Researcher: The target is FabZ, the 3-hydroxyacyl-[acyl-carrier-protein] dehydratase of Chlamydia trachomatis. Its sequence is: MNEKPVLGIQDIQNLLPHRYPFLLVDKILSYDLNTRSVVAQKNVTINEPFFAGHFPGAPIMPGVLILEALAQAAGVLLGIILENDRDKKIALFLGIQKAKFRQPVKPGDVLTLKAEFSLISAKGGKAFAQAFVGSQVVAEGELSFVLVKKESI

The starting design is a 71-residue minibinder: QSREEKILEWMERKEELAKKLLESGDFNLPGDPGADKPKRIVKYIARDANGNILYGMVAYVNADEDTDDDQ

Here is the predicted structure of the unmutated complex.
């Protein structure tokens, strides 16, 4: 199977409104519009601002930020699907279900962020998402998105 | 407006929207089997060593979910 083109940080910034330090996705490795799936990458470094307090002497990426990174990866796919409507609408990550945190994520880890939408509609979407370090699932959850008009926020 | 003020303003707007959707029940998608589960709002603020705000997250979860990394 041939992978889709890699999207770099400038491409991601054209698809998501997030900027430093909110943006948690470094690149897109692949995506597939037929399966409604995306694979992205985040390098987790000692310089991440969230290590300043989590935890002294034992830096561990907060689990909710791993879910946020997964949501941003899924949001890139939503941005691609909404291409002509991006100027009018924004996808808000507003729901998390069945979250599991299986392994701690530490400086030096590379997260592979995978998401696949089971539902996409005019109102939003729902995706199953998993984060990996190597072959190990480190976190997962069901992520819910609501599409809203940019004027309403 | 400072970057910290923009982060807090964004979090407030997102929290207000989440509360409205939670109260109205409109946060669920058509065909979503999880629509009837109780929800609660979670917030996270990342700070640097001096206490300055670096990042903020607002979302809702099922009320029985554990969102801490205290496994």
């Amino acid at each position: 199977m041939n992978e889709k083109p890699v999207l770099g940080i400038q491409d991601i910034q054209n698809l998501l409104p997030h900027r430093y330090p909110f943006l948690l996705v470094d690149k897109i490795l692949s995506y597939d519009l037929n399966t409604r799936s995306v694979v992205a990458q985040k390098n987790v470094t000692i310089n991440e601002p969230f290590f300043a307090g989590h935890f002294p002497g034992a830096p561990i990426m907060p689990g909710v930020l791993i879910l946020e990174a997964l949501a941003q990866a899924a949001g890139v796919l939503l941005g691609i699907i909404l291409e002509n409507d991006r100027d009018k609408k924004i996808a808000l990550f507003l729901g998390i279900q069945k979250a599991k945190f299986r392994q701690p994520v530490k400086p030096g880890d590379v997260l592979t962020l995978k998401a696949e939408f089971s539902l996409i509609s005019a109102k939003g979407g729902k995706a199953f998402a998993q984060a990996f370090v190597g072959s190990q699932v480190v976190a997962e959850g069901e992520l819910s998105f609501v599409l809203v008009k940019k004027e309403s926020i | 407006q400072s970057r910290e003020e923009k982060i807090l303003e964004w979090m407030e707007r997102k929290e207000e929207l989440a509360k409205k959707l939670l109260e109205s029940g409109d946060f669920n998608l058509p065909g979503d089997p999880g629509a009837d589960k109780p929800k609660r709002i979670v917030k996270y603020i990342a700070r640097d060593a001096n206490g300055n705000i670096l990042y903020g997250m607002v979302a809702y979860v099922n009320a029985d979910e554990d969102t801490d990394d205290d496994q």

Where does it sit?

Modeller: Along the target strand from L92 to Q97, reaching the helix around V64 and the turn leading to K126. All structures and outcomes here are computed, with no measured affinities behind them. Each candidate is made from, and compared with, the best design so far.

Researcher: True or false: Y55W in the binder strengthens predicted binding.

Modeller: False; it is essentially unchanged. On the binder's second strand, either ring rests against target F22, L65 and E68. Tryptophan loses the tyrosine's hydrogen bond to E68 at no apparent net cost. The starting design stays.

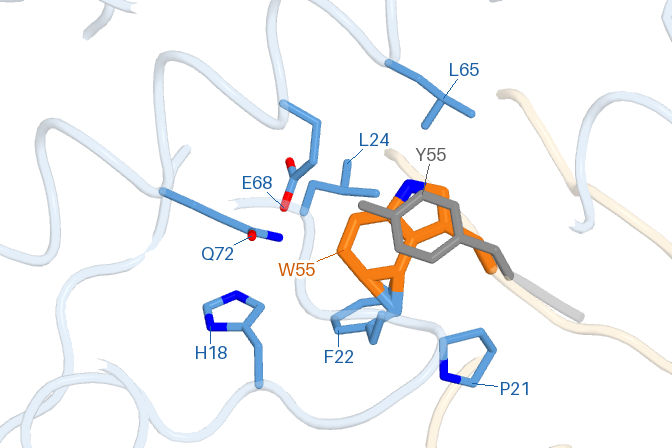
Y55W near target F22, L65 and E68, with the old side chain gray, the new one orange and target residues blue. In every panel, a dashed line is a polar contact in that particular model; the text goes by what most predictions agree on, which may be fewer bonds.

Researcher: Say whether L29F with M57L raises binding.

Modeller: It doesn't; predicted binding is flat. The larger residue at binder loop position 29 keeps target K123, G124 and G125 and adds L119. On the second strand, leucine 57 keeps target V64 and F93 but loses I96. Gain and loss may cancel, and neither replacement is kept.

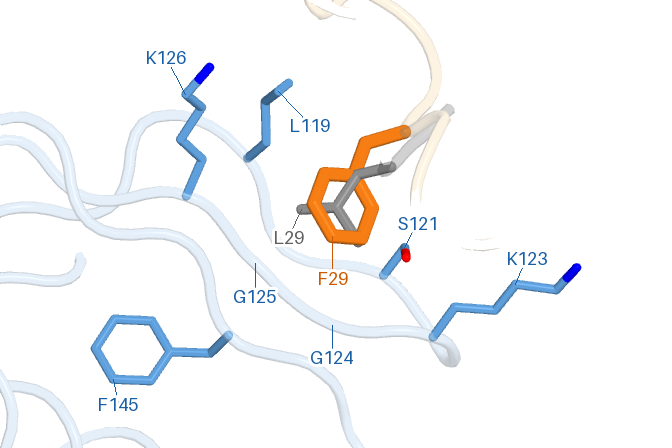
L29F beside target L119, K123, G124 and G125.

Researcher: How does L29F with G31Q alter recognition of the target?

Modeller: Predicted recognition is unchanged. This time the phenylalanine meets target L119 and G125 but gives up K123 and G124. In the same loop, binder G31 only grazes target L119, and glutamine finds no lasting partner. Both are set aside.

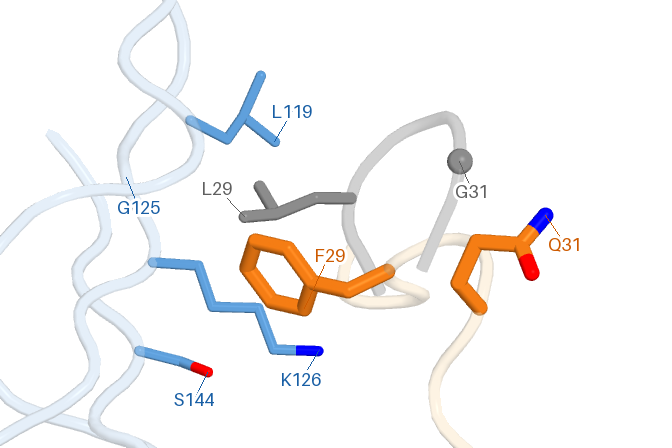
L29F and G31Q near target L119 and G125, with the old binder overlaid on the new pose.

Researcher: Can you tell me whether A59F improves or worsens binding?

Modeller: It improves predicted binding. Alanine on the second strand touches target I96, while phenylalanine reaches L94 too, probably burying more of this hydrophobic surface. Binder L54 also gains target P21, and binder M57 trades target F93 for E68. A59F is carried forward.

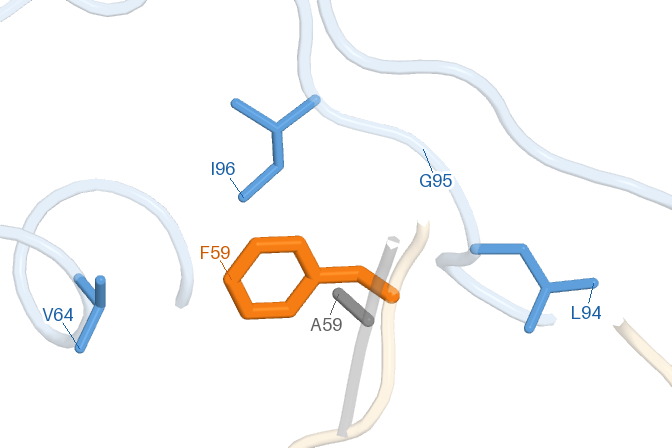
A59F among target V64, L94, G95 and I96.

Researcher: How does A49Y with L54T change affinity?

Modeller: It is predicted to lower it. Tyrosine at loop position 49 lies against target A52 and P56, where alanine only skims A52. On the second strand, leucine 54 covers target P21 and P49, which the smaller, polar threonine hardly reaches. That lost packing may be the cost, though the pair doesn't isolate it. Neither is kept.

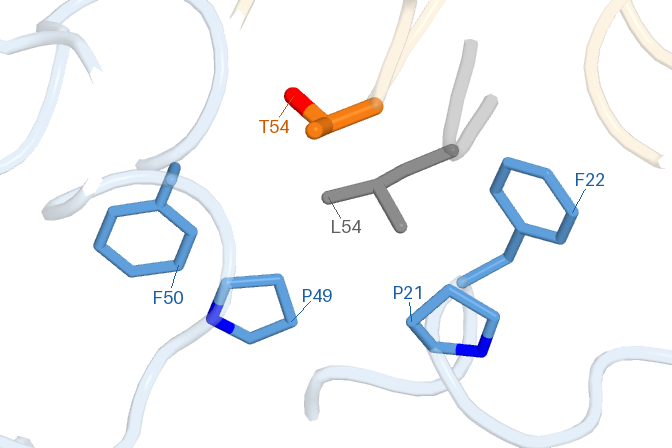
L54T near target P21, F22, P49 and F50.

Researcher: True or false: V58A with Y60F strengthens binding.

Modeller: False; modelled binding gets weaker. Both sit on the second strand. Valine 58 brushes target F93 and L94, and alanine only F93. Position 60 keeps its backbone hydrogen bonds to target L94 and I96 but loses its packing against L94 and G95. Either replacement could be responsible, and both are dropped.

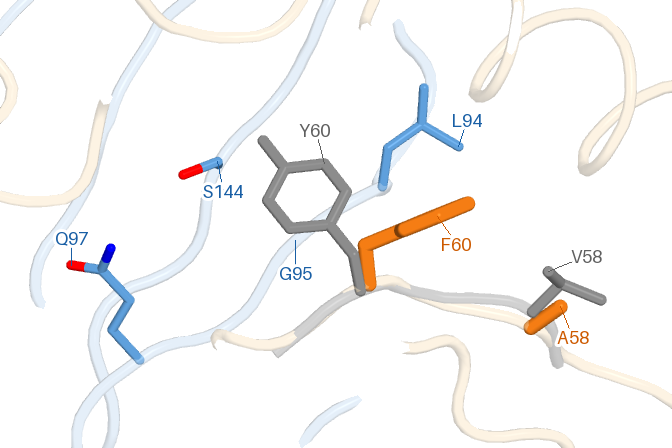
Y60F and V58A near target L94, G95 and Q97.

Researcher: Say whether Y60I raises binding.

Modeller: It does, in the prediction. Isoleucine also gives up the tyrosine's packing, but keeps the backbone pairing and adds a backbone hydrogen bond to target Q97. Beta-branched side chains favor strands, which may steady this pairing. Elsewhere, binder D26 gains a salt bridge to target K123 and binder F27 meets target G95, while binder F59 loses target L94. Y60I is kept.

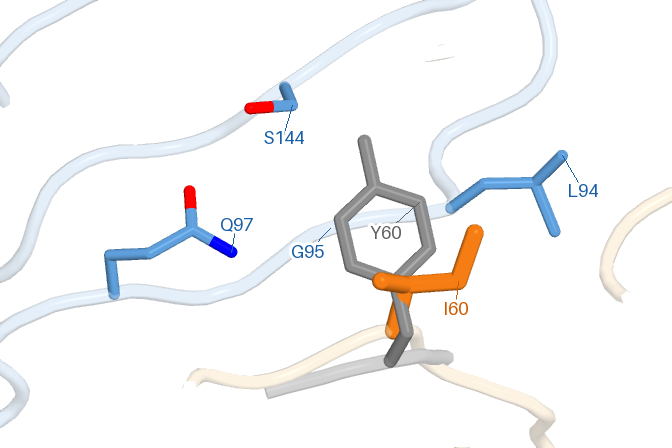
Y60I beside target L94, G95, Q97 and S144.

Researcher: How does Q71Y alter recognition?

Modeller: Computed recognition is unchanged. The binder's last residue skims target F101 as glutamine, and G63 and F101 as tyrosine. Neither seems buried enough to matter, so glutamine stays.

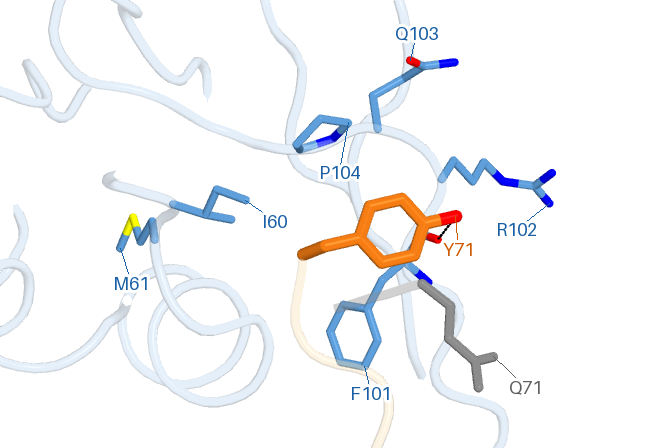
Q71Y near target M61, F101 and R102, with the old binder overlaid on the new pose.

Researcher: Does D32E with F59I improve or worsen binding?

Modeller: It worsens predicted binding. The longer acid at loop position 32 keeps the salt bridge to target K126 but loses L119. Isoleucine 59 keeps target F93 and I96 and exchanges V64 for L94, while binder M57 loses target E68. Either side chain may fit less well, and neither is kept.

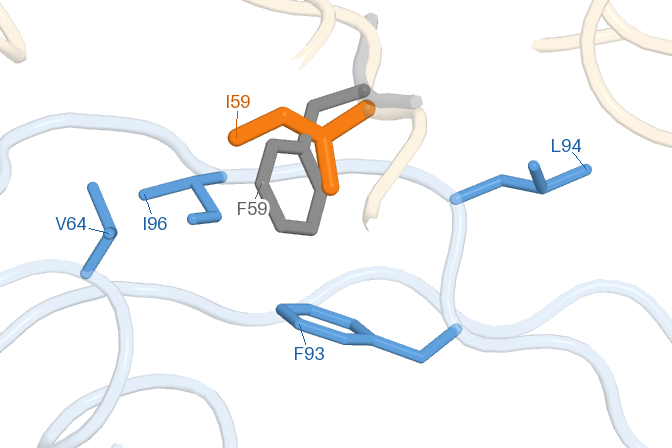
F59I among target V64, F93, L94 and I96.

Researcher: How does F27T with D70W change affinity?

Modeller: It is expected to lower it. In the binder's tail, aspartate 70 makes only glancing contact, whereas tryptophan lies against target V64, L67, I96, A99 and F101, with backbone hydrogen bonds to G63 and V64. But loop position 27 loses target G95 and S144, and binder L29 loses target K123 and G124. The loop's losses may outweigh the tail's gains. The pair is dropped.

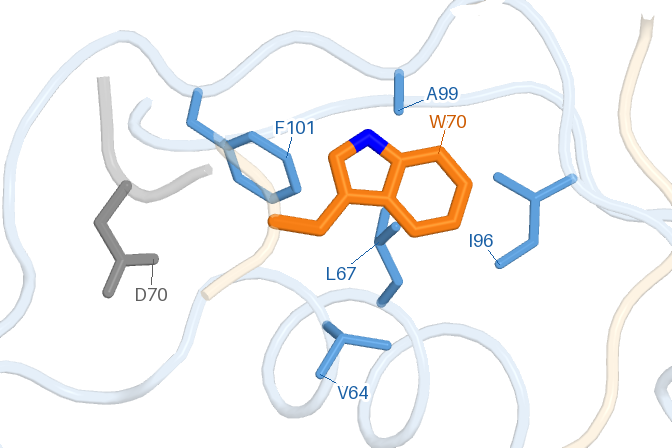
D70W among target V64, I96 and F101, with the old binder overlaid on the new pose.

Researcher: True or false: A49Y alone strengthens binding.

Modeller: False; predicted binding is essentially unchanged, so alanine stays. Tyrosine firms up a faint contact with target A52 without evident benefit. That points to L54T as the likelier cause of the earlier pair's decline, although the background now differs.

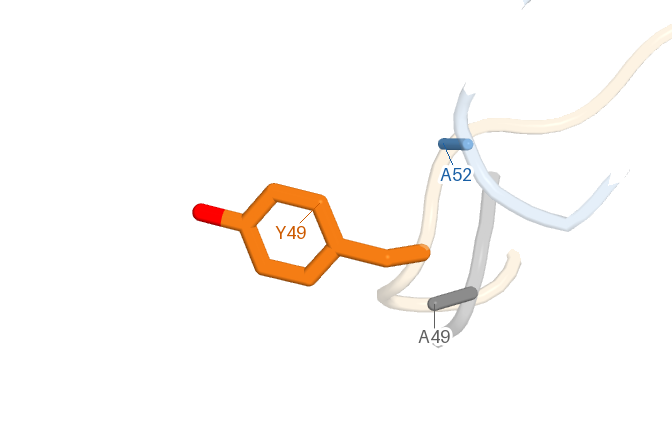
A49Y beside target A52.

Researcher: Say whether F27R raises binding.

Modeller: It doesn't; it lowers predicted binding. The ring lies over target G95 and S144, while arginine holds no stable contact, and binder L29 slips from target L119, K123 and G124. A flexible, charged chain seems a poor substitute for a flat ring over such small residues. Phenylalanine stays.

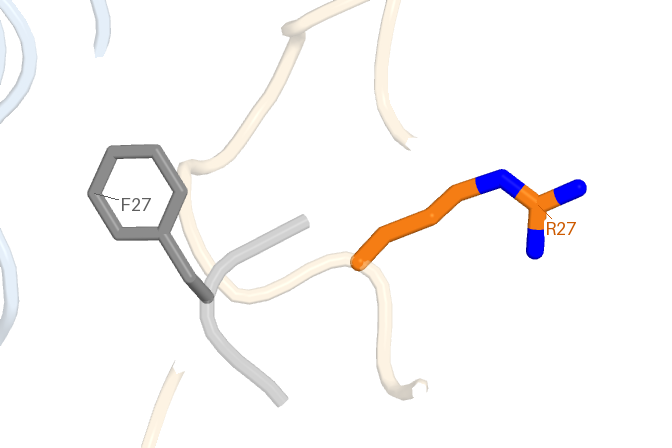
F27R with the old binder overlaid on the new pose and no target residue close enough to draw.

Researcher: How does G34D with D70L alter recognition?

Modeller: Predicted recognition improves. Glycine at loop position 34 has no regular partner, but aspartate forms a salt bridge with target K126, despite the like charge of target E142 nearby. Leucine 70 replaces a loosely placed acid, settles against target I96 and F101, and makes a backbone hydrogen bond with V64. Binder Q71 gains a backbone hydrogen bond to target H54, though binder L54 loses target P49. Charge pairing and hydrophobic burial could each help, so neither gets sole credit. Both are carried forward.

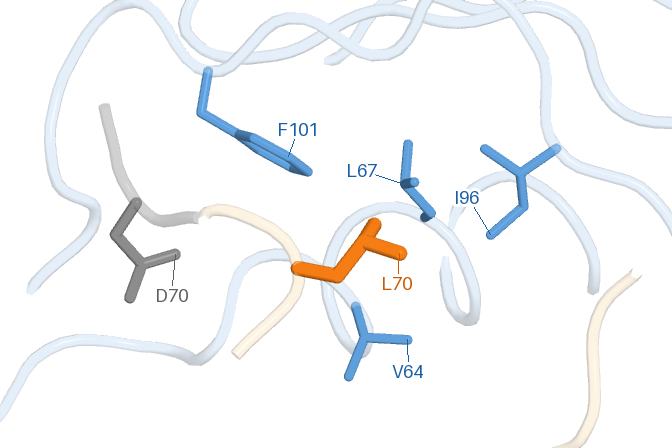
D70L among target V64, L67, I96 and F101, with the old binder overlaid on the new pose.

Researcher: Can you tell me whether L29F alone improves or worsens binding?

Modeller: It worsens modelled binding. Both side chains touch target L119, K123, G124 and G125, so the contacts don't explain the decline. The earlier neutral candidates paired it with other replacements in a different background. Leucine stays.

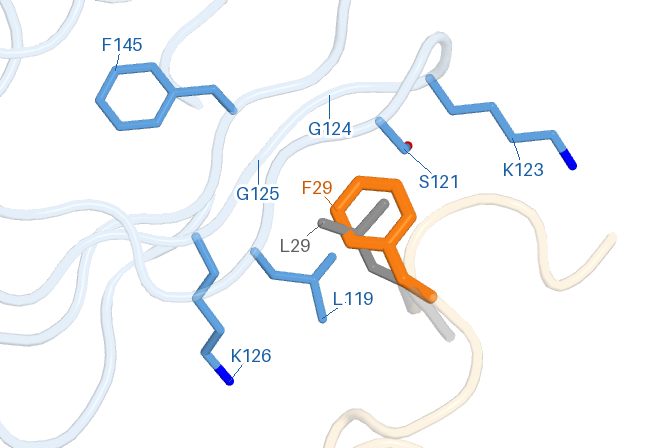
L29F near target L119, K123, G124 and G125.

Researcher: How does D32W change affinity?

Modeller: It lowers predicted affinity sharply. Tryptophan reaches target G95 and S144 but forfeits the aspartate's salt bridge to K126. Binder D26 also loses its bridge to target K123, and binder L29 loses target K123 and G124. A bulky, neutral ring appears to disrupt the loop's fit against these lysines. Aspartate stays.

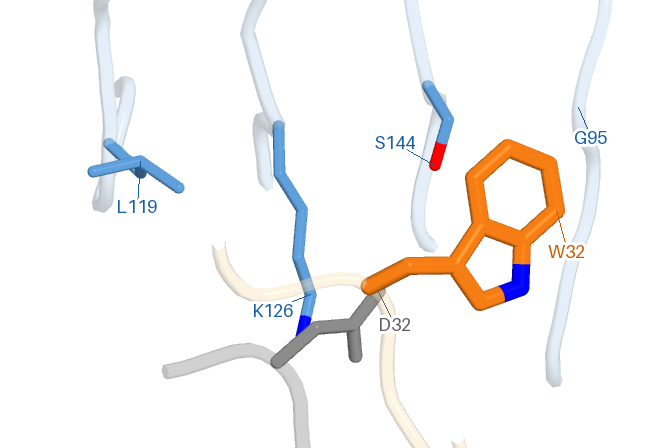
D32W near target G95, L119, K126 and S144.

Researcher: True or false: D34A with I60L strengthens binding.

Modeller: False; predicted binding gets weaker. Alanine 34 cannot form the salt bridge to target K126. Leucine 60 keeps the backbone bonds to target L94 and I96, but binder F59 loses target F93 and binder V61 loses target I96. The missing charge, the loss of beta branching, or both may matter. Neither replacement is kept.

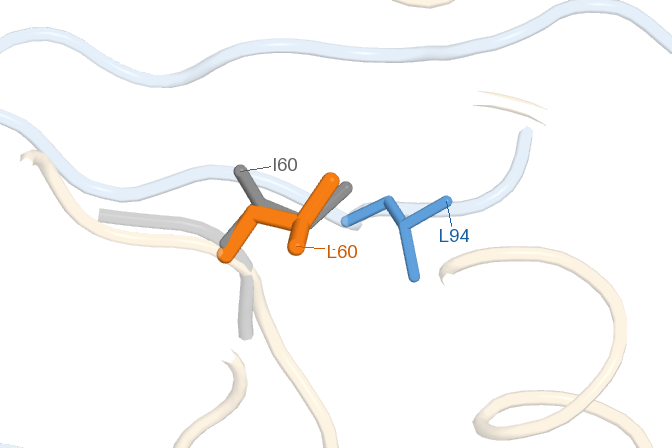
I60L beside target L94.

Researcher: Say whether F27M raises binding.

Modeller: It doesn't; computed binding falls. Methionine keeps target V146 and gains L94, but leaves G95 and S144. Hydrophobicity alone seems insufficient here, which suggests that the ring's shape matters. The best design so far stands.

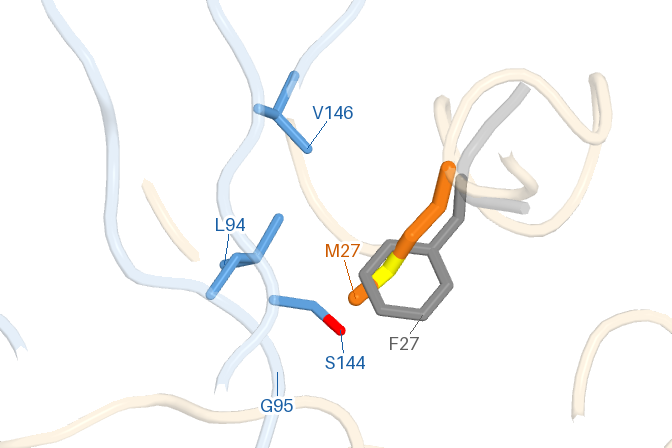
F27M among target L94, G95, S144 and V146.

Researcher: How does F27T alone alter recognition?

Modeller: Predicted recognition worsens greatly, so it is rejected. The ring spans target G95, S144 and V146, while threonine keeps none of them, probably being too short and polar. This supports F27T as the liability in its earlier pairing with D70W.

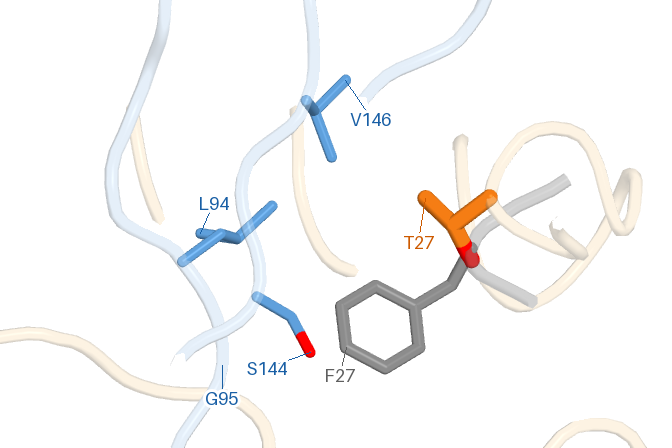
F27T near target L94, G95, S144 and V146.

Researcher: Does L70W improve or worsen binding?

Modeller: Neither; it looks neutral in the prediction. Tryptophan keeps leucine's contacts, adding packing against target V64 and A99 and a backbone hydrogen bond to G63. But binder D69 loses target F101, and binder Q71 loses its bond to target H54. These may offset each other, and leucine stays.

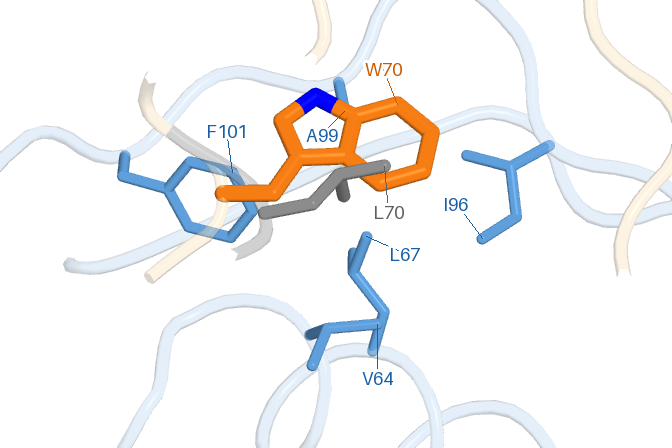
L70W among target V64, I96, A99 and F101.

Researcher: Which design ranks best overall?

Modeller: The one carrying G34D, A59F, Y60I and D70L. It ranks far above the start, with a confidently predicted interface. Its sequence is: QSREEKILEWMERKEELAKKLLESGDFNLPGDPDADKPKRIVKYIARDANGNILYGMVFIVNADEDTDDLQ

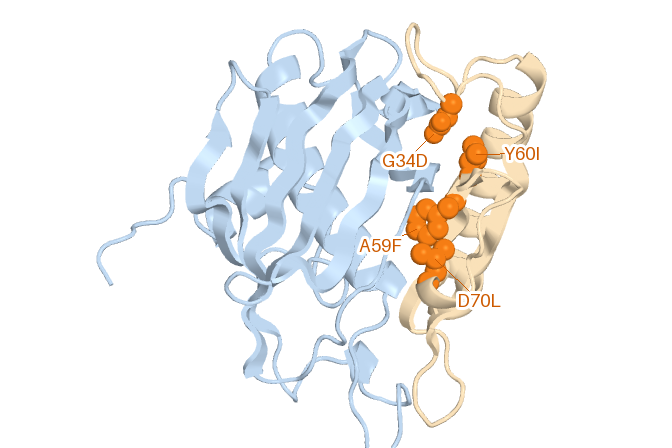
The whole final complex, with the target pale blue, the binder pale orange and side chains that differ from the start as orange spheres.

Researcher: What does this target want from a binder?

Modeller: The predictions favor a strand that pairs its backbone with target L94 and I96, with phenylalanine at binder position 59 and beta-branched isoleucine at 60. In the binder's loop, they favor phenylalanine at 27 over target G95, S144 and V146, leucine at 29, and aspartates facing the target's lysines. The case for binder D32 is the clearest, since D34 only ever changes alongside another replacement. The same caution applies to the hydrophobic residue at binder position 70, against target I96 and F101, where tryptophan does no better than leucine.

They disfavor removing the ring at binder position 27, putting bulky aromatics at 29 or 32, and probably a small polar residue at 54. Larger rings at 49, 55 and 71 bring no predicted gain, so extra bulk seems to help only where it fits without displacing other contacts.